# Sequential changes in an antibody Fv against a bacterial cupin-type domain

Two histidines separated by a single serine marked the site studied here, on a cupin type-2 domain-containing protein from Bacteria. In many cupins, histidines of this kind help hold a metal ion. Around them the site offered a strand edge with acidic and basic residues, a greasy patch, and a flexible tail rich in glycine, serine and acid. Every structure and every binding effect reported below was computed, not measured at the bench. Each mutant was compared with the best design so far, called the parent. Residues are numbered sequentially along each chain.

Target sequence: MSSFRARWDDLPEREVLTNNFRTAMTGKETGVNRIRWIHPTVVPTHSHPDCEQTVIVTKGRIIFTVEDDEFTLEPGEIAILPRNVPHGGRSIEGEAEFIEIFAPTRIENLLGFVGSSSMPDPDEGTGA

Starting antibody, heavy-chain and light-chain variable domains: VH: EVKLVESGGGLGQPGGSLRLSCATSGFTISKYAMNWARQPPGKALEWLGFILDKFHGETTEYSASVKGRFTISRDNSQGILYLQMNTLRAEDSATYYCARGNPKGFDYWGQGTSVTVSS VL: DVLMTQTPLSLPVSLGDQASISCRFSQSSVYGDPSYFLEWYLQKSGQSPKLLIYKASDRASGVPDRFSGSGSGTDFTLKISRVEAEDLGVYYCFQGLKLPLTFGGGTKLEIK

In the starting model, the light chain covered the target's H46 and H48 with Y31, while Y36 and F37 lined the strand at R14 to L17. The heavy chain placed F50 and L52 against L110, L111 and V114. Its CDR-H2 tip, F55 to G57, ran beside A24 to K28.

1. The first mutant carried heavy-chain H56V in CDR-H2. In the parent, H56 hydrogen-bonded through its side chain to the backbone of target A24 and lay against A24, T26, L110 and F113. The mutant was inferior by the score. V56 was not placed reliably, so its contacts cannot be read. Valine's side chain cannot form hydrogen bonds, which probably left the polar backbone here unsatisfied.

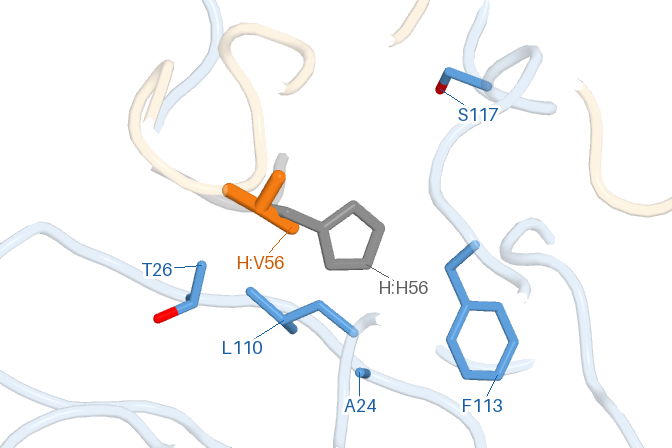
Heavy-chain H56V, old side chain gray and new one orange, with target residues A24, T26, L110 and F113 in blue. These views use one predicted model apiece and draw its polar contacts as dashes; the description keeps to bonds found in a majority of the models.

2. Two light-chain CDR-L1 changes came together: V30P and Y36D. V30 had rested on target P44 and H46; Y36 had hydrogen-bonded to E15 and, through its backbone, to R14, with its ring against E15 and L17. The predicted effect was negative. Neither new residue had a dependable position. An acid near E15 would be expected to repel it, but the pair does not show which change did the harm.

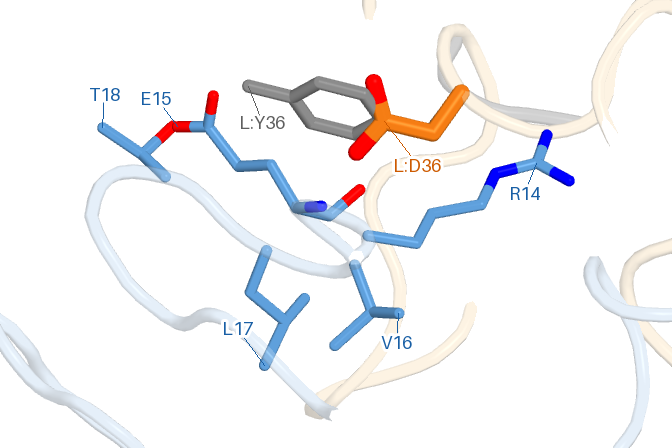
Light-chain Y36D laid onto the earlier design's pose, near target residues R14, E15, V16 and L17.

3. The next mutant joined heavy-chain L52F in CDR-H2 to light-chain L97Y in CDR-L3. L52 had sat against target L110 and V114, and L97 had only grazed L111. The mutant was expected to be a weaker binder than the parent. The model was too uncertain to show new contacts. Both replacements are bulkier and may have crowded the greasy patch, though their effects cannot be separated.

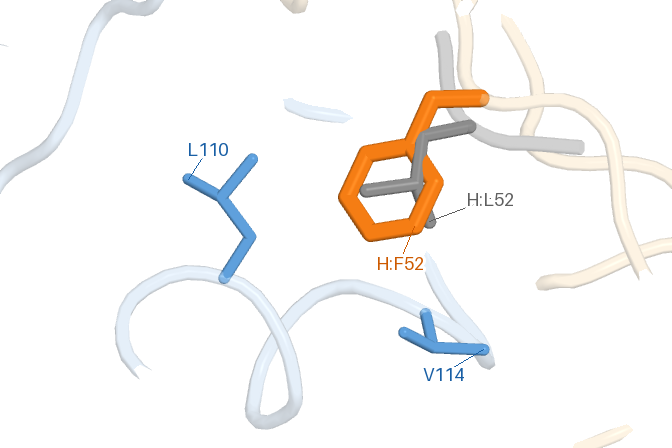
Heavy-chain L52F beside target residues L110 and V114.

4. Heavy-chain G57A altered the CDR-H2 tip. G57 had made backbone hydrogen bonds to target T26 and K28. This mutant was superior by the score and became the new parent, so A57 was carried forward. A57 lay against T26, G27 and K28, although the earlier hydrogen bonds were no longer listed. The added methyl group probably filled a little space there. A like-charge approach between heavy-chain D107 and target E124 also disappeared.

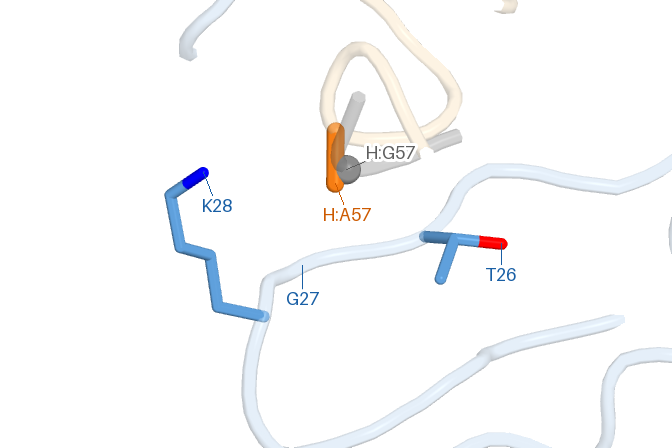
Heavy-chain G57A beside target residues T26, G27 and K28.

5. Heavy-chain F55L was combined with light-chain F37L. In the parent, F55 lay among target S3, A6, L11, M25, S118 and M119 and shared a backbone hydrogen bond with T26; F37 covered R14 and V16. The mutant was predicted to diminish binding by a large margin. No trustworthy contacts were available for either leucine. Both changes removed an aromatic ring, a likely loss of contact area, but the blame cannot be divided.

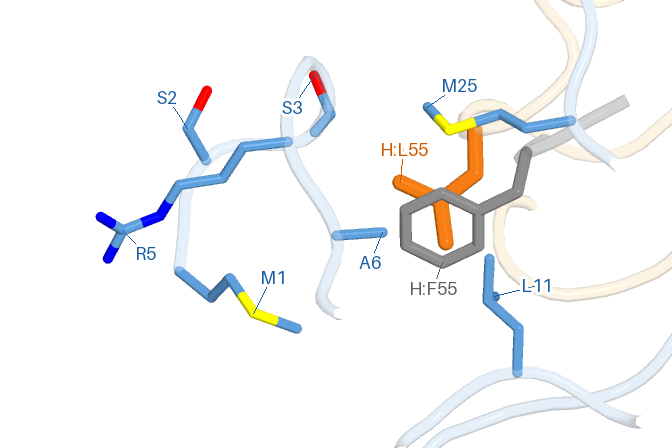
Heavy-chain F55L near target residues S3, A6, L11 and M25.

6. Light-chain Y36D was now made alone. Y36 still hydrogen-bonded to target E15 and, through its backbone, to R14, while its ring lay against E15, V16 and L17. By the score, the mutant was far inferior. D36 could not be positioned with confidence. With no second change involved, the loss belonged to this position: aspartate lacks the ring and brings negative charge towards E15.

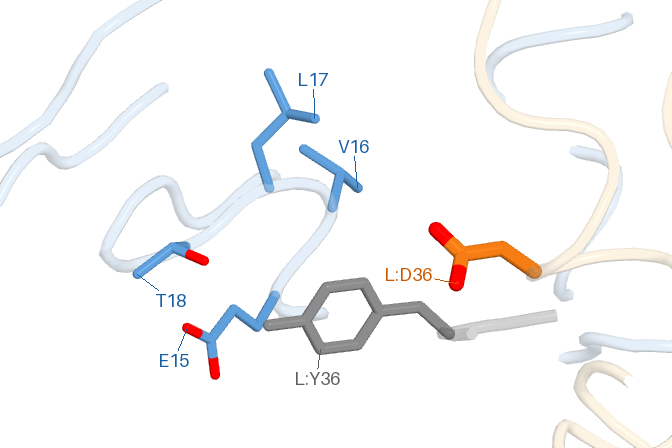
Light-chain Y36D near target residues E15, V16, L17 and T18.

7. Heavy-chain G101A lay in CDR-H3, where G101 had only light contact with target V114 and G115. The predicted effect was essentially nil, and the parent was kept. A101 brushed the same two residues and S116, and heavy-chain A57 gained a backbone hydrogen bond to K28. One small methyl group probably added too little contact to matter.

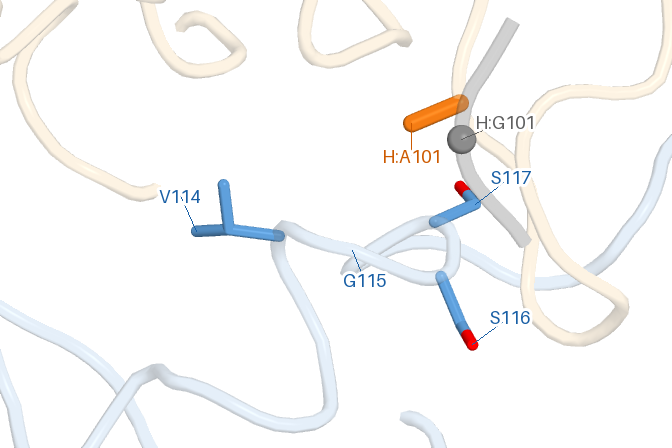
Heavy-chain G101A near target residues V114, G115, S116 and S117.

8. Heavy-chain G101I was paired with light-chain Y31W. G101 had lightly met target V114 and G115; Y31 had lain against H46, H48 and R106, with a backbone hydrogen bond to R22. The pair was predicted to diminish binding. I101 pressed on V114, while W31 kept H48, R106 and the R22 bond but lost H46. Heavy-chain F55 also lost M25 and its T26 bond, and K54 lost a bond to the backbone of M1. The bulkier side chains may have shifted the fit, but neither can be singled out.

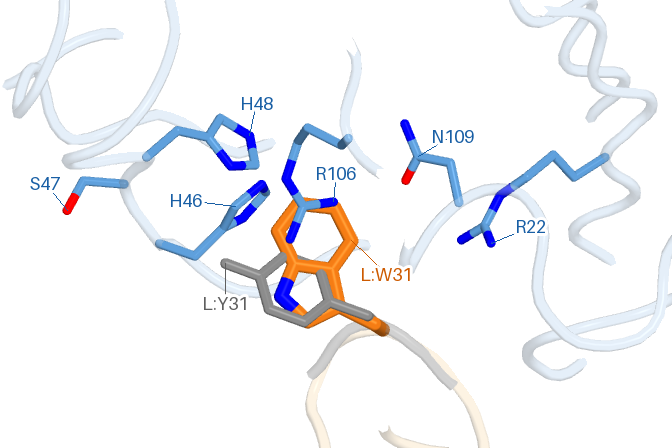
Light-chain Y31W near target residues R22, H46, H48 and R106.

9. Light-chain L97P was a single change in CDR-L3. L97 had made only slight contact with target L111. The mutant was expected to be a much weaker binder. P97 had no reliable placement. So small a contact does not explain so large a loss; proline's rigid backbone may have disturbed the loop itself.

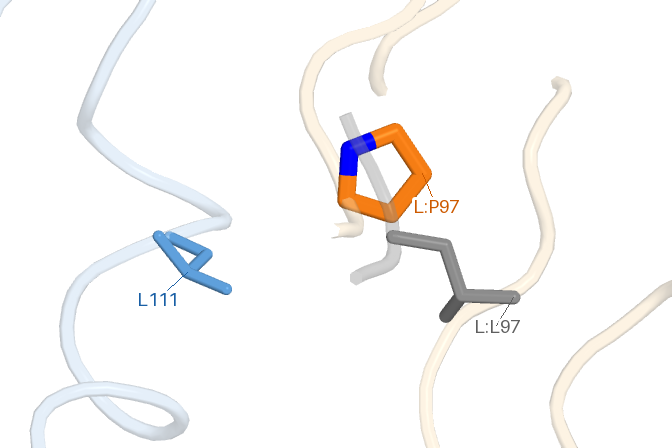
Light-chain L97P near target residue L111.

10. Heavy-chain N102L replaced a polar CDR-H3 residue that had brushed target G115. The score put mutant and parent about level, and the parent stayed. L102 now lay against V114, while heavy-chain F55 lost its contact with S3. The greasy contact gained may simply have been offset by what was lost.

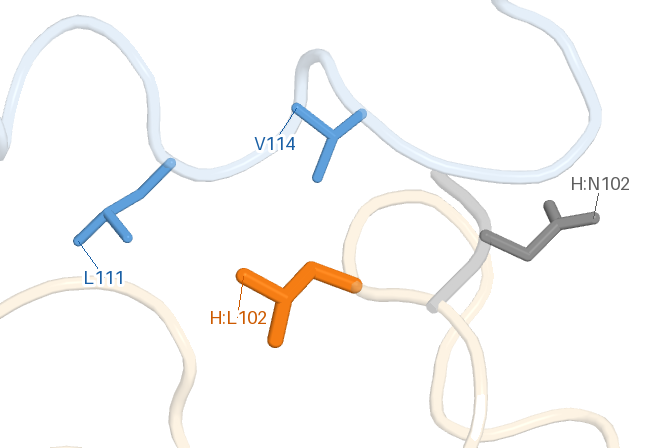
Heavy-chain N102L, with the old binder laid onto the new pose, near target residues L111 and V114.

11. Light-chain G32I enlarged a CDR-L1 residue that had lightly met target V16 and L17. No meaningful change in binding was predicted, and the parent was retained. I32 touched those residues and R22, still only lightly, and light-chain D33 gained contact with L17. Against this, V30 lost H46, Y31 lost its backbone bond to R22, and heavy-chain K54 lost its bond to M1. Gains and losses probably balanced.

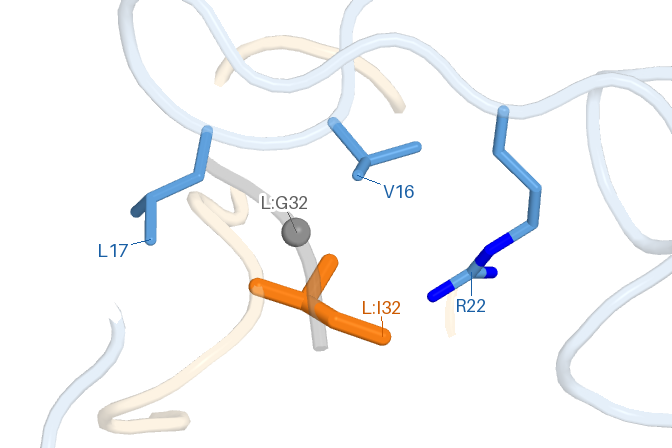
Light-chain G32I near target residues V16, L17 and R22.

12. Light-chain V30L tested CDR-L1 position 30 alone. V30 had lain against target H46. The predicted effect was negative. L30 held no lasting contact with the target, and light-chain Y31 lost its backbone bond to R22, although heavy-chain A57 gained one to K28. Leucine is as greasy as valine but larger, so size or shape was the likelier problem.

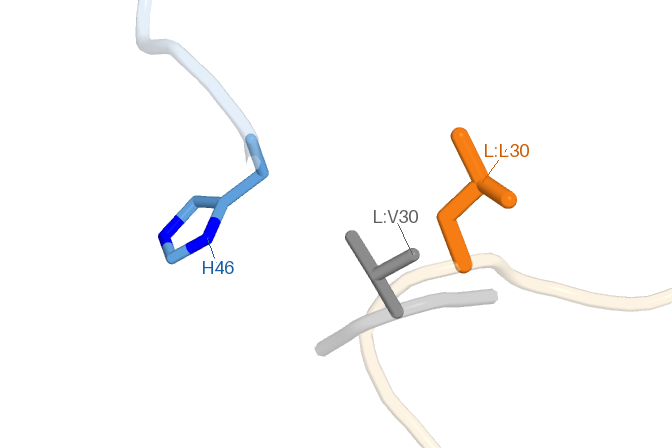
Light-chain V30L near target residue H46.

13. Two heavy-chain changes were made together: Y32K in CDR-H1 and T59D in CDR-H2. Y32 had rested on target S117 and T59 on I107. The mutant was far inferior by the score. Neither replacement could be located with confidence. A charged aspartate suits greasy I107 poorly, which may have contributed, but the share due to each change remains unknown.

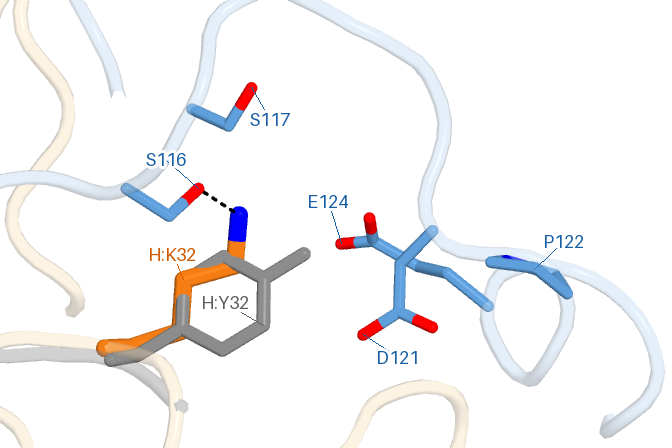
Heavy-chain Y32K near target residues S116, S117, D121 and E124.

14. Heavy-chain H56N returned to CDR-H2 position 56. H56 had bonded to the backbone of target A24 and lain against A24, T26, L110 and F113. This mutant was predicted to boost binding and became the new parent, with N56 joining A57. N56 hydrogen-bonded to the backbone of T26 and touched T26 and L110. Nearby, heavy-chain K31 and F55 reached P120 and K54 reached P122, while contacts with M1 and S3 were lost. Asparagine probably suited the spot by staying polar in a smaller shape.

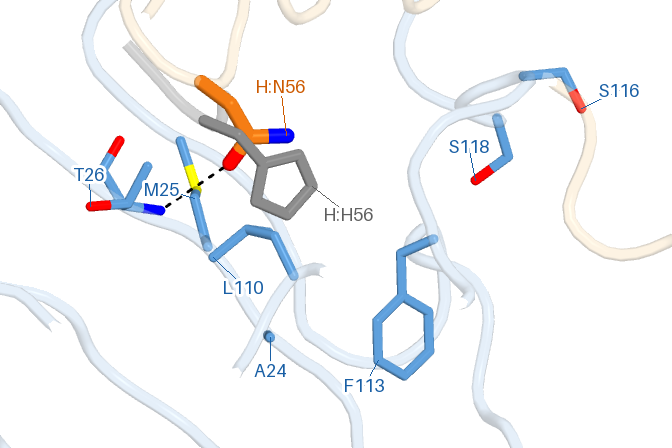
Heavy-chain H56N near target residues A24, T26, L110 and F113.

15. Heavy-chain P103E in CDR-H3 was joined by light-chain G96V in CDR-L3. P103 had lain against target G115, with a backbone hydrogen bond to R14; G96 had lightly met L111 and G112. The predicted effect was positive, and both changes entered the new parent. E103 kept the R14 bond and met F113 and S116, while V96's contacts were unchanged. Heavy-chain N102 gained G115, and light-chain Y31 and K55 gained H46 and R14. The negative charge of E103 may favor the region of positive R14, but no salt bridge was modelled and the two changes were not separated.

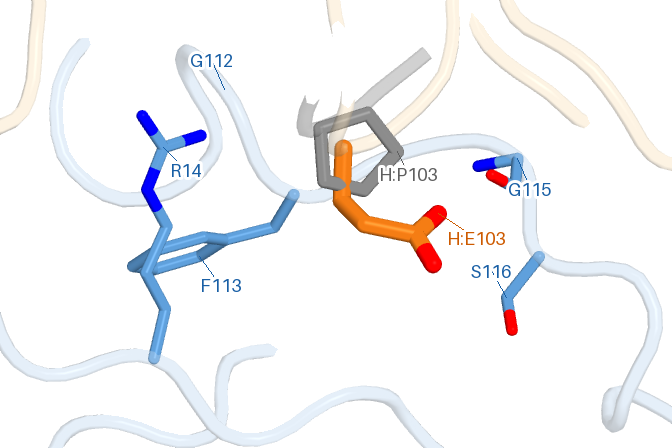
Heavy-chain P103E near target residues R14, F113, G115 and S116.

16. Heavy-chain F50Y and F55L both altered CDR-H2. F50 had lain against target I107 and L111, and F55 against M1, M119, P120 and P122. The pair was expected to bind far more weakly. Y50 moved to V114 and L55 to A6 and M25; heavy-chain L52 lost L110 and N102 lost G115. Losing one aromatic ring and adding a polar group to another probably weakened greasy contacts, but neither change was isolated.

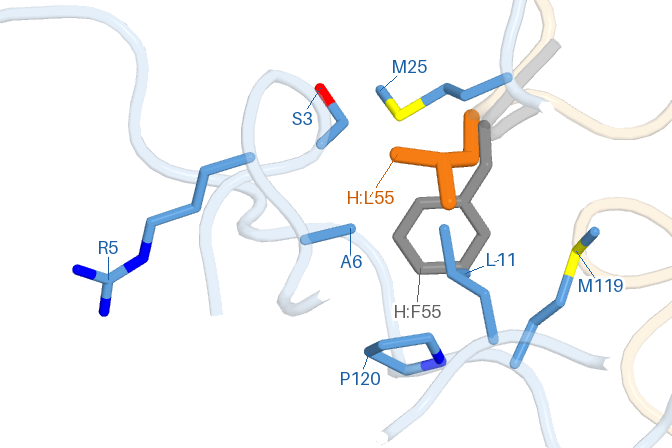
Heavy-chain F55L near target residues A6, M25, M119 and P120.

The overall best was the mutant from paragraph 15, carrying heavy-chain H56N, G57A and P103E and light-chain G96V. It was far superior to the starting design by the score, and its interface was modelled with confidence.

Final antibody, heavy-chain and light-chain variable domains: VH: EVKLVESGGGLGQPGGSLRLSCATSGFTISKYAMNWARQPPGKALEWLGFILDKFNAETTEYSASVKGRFTISRDNSQGILYLQMNTLRAEDSATYYCARGNEKGFDYWGQGTSVTVSS VL: DVLMTQTPLSLPVSLGDQASISCRFSQSSVYGDPSYFLEWYLQKSGQSPKLLIYKASDRASGVPDRFSGSGSGTDFTLKISRVEAEDLGVYYCFQVLKLPLTFGGGTKLEIK

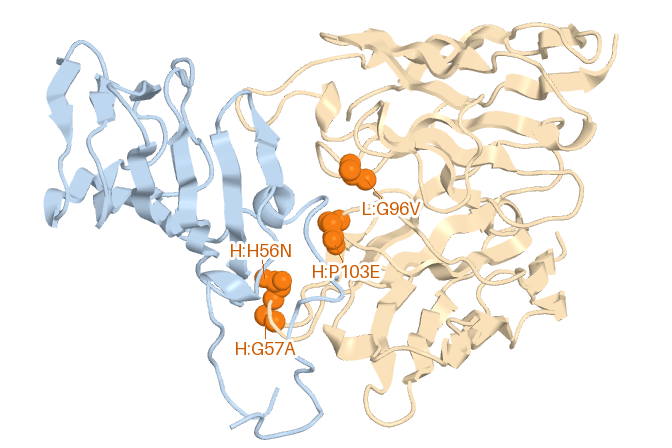
The whole final complex, target pale blue and binder pale orange, with side chains that differ from the start shown as orange spheres.

What this target wants from a binder, as far as the predictions favor, is a greasy heavy-chain center with polar edges. Heavy-chain F50 and L52 cover I107, L110, L111 and V114, and F55 reaches M1, M119, P120 and P122. Keeping these large and nonpolar is the safer choice, though every replacement there was tested in a pair. At heavy-chain position 56, a compact polar side chain such as asparagine is favored and valine is not; at 57, alanine is favored over glycine. Lysines 31 and 54 suit the tail, where the final model shows K54 in a salt bridge with D123.

On the light chain, Y36 is the clearest requirement: its ring and hydrogen bond serve the strand at E15 to L17, and aspartate should be avoided. V30 is better left as valine than enlarged to leucine. Y31 spans H46, H48 and R106, and tryptophan there showed no advantage in its one paired test. Proline at position 97 should be avoided, even though L97 hardly meets the target. Heavy-chain positions 101 and 102 and light-chain position 32 tolerated the single changes tried, so they offer freedom more than gain. Glutamate at heavy-chain 103 and valine at light-chain 96 are favored as a pair; their separate worth remains open.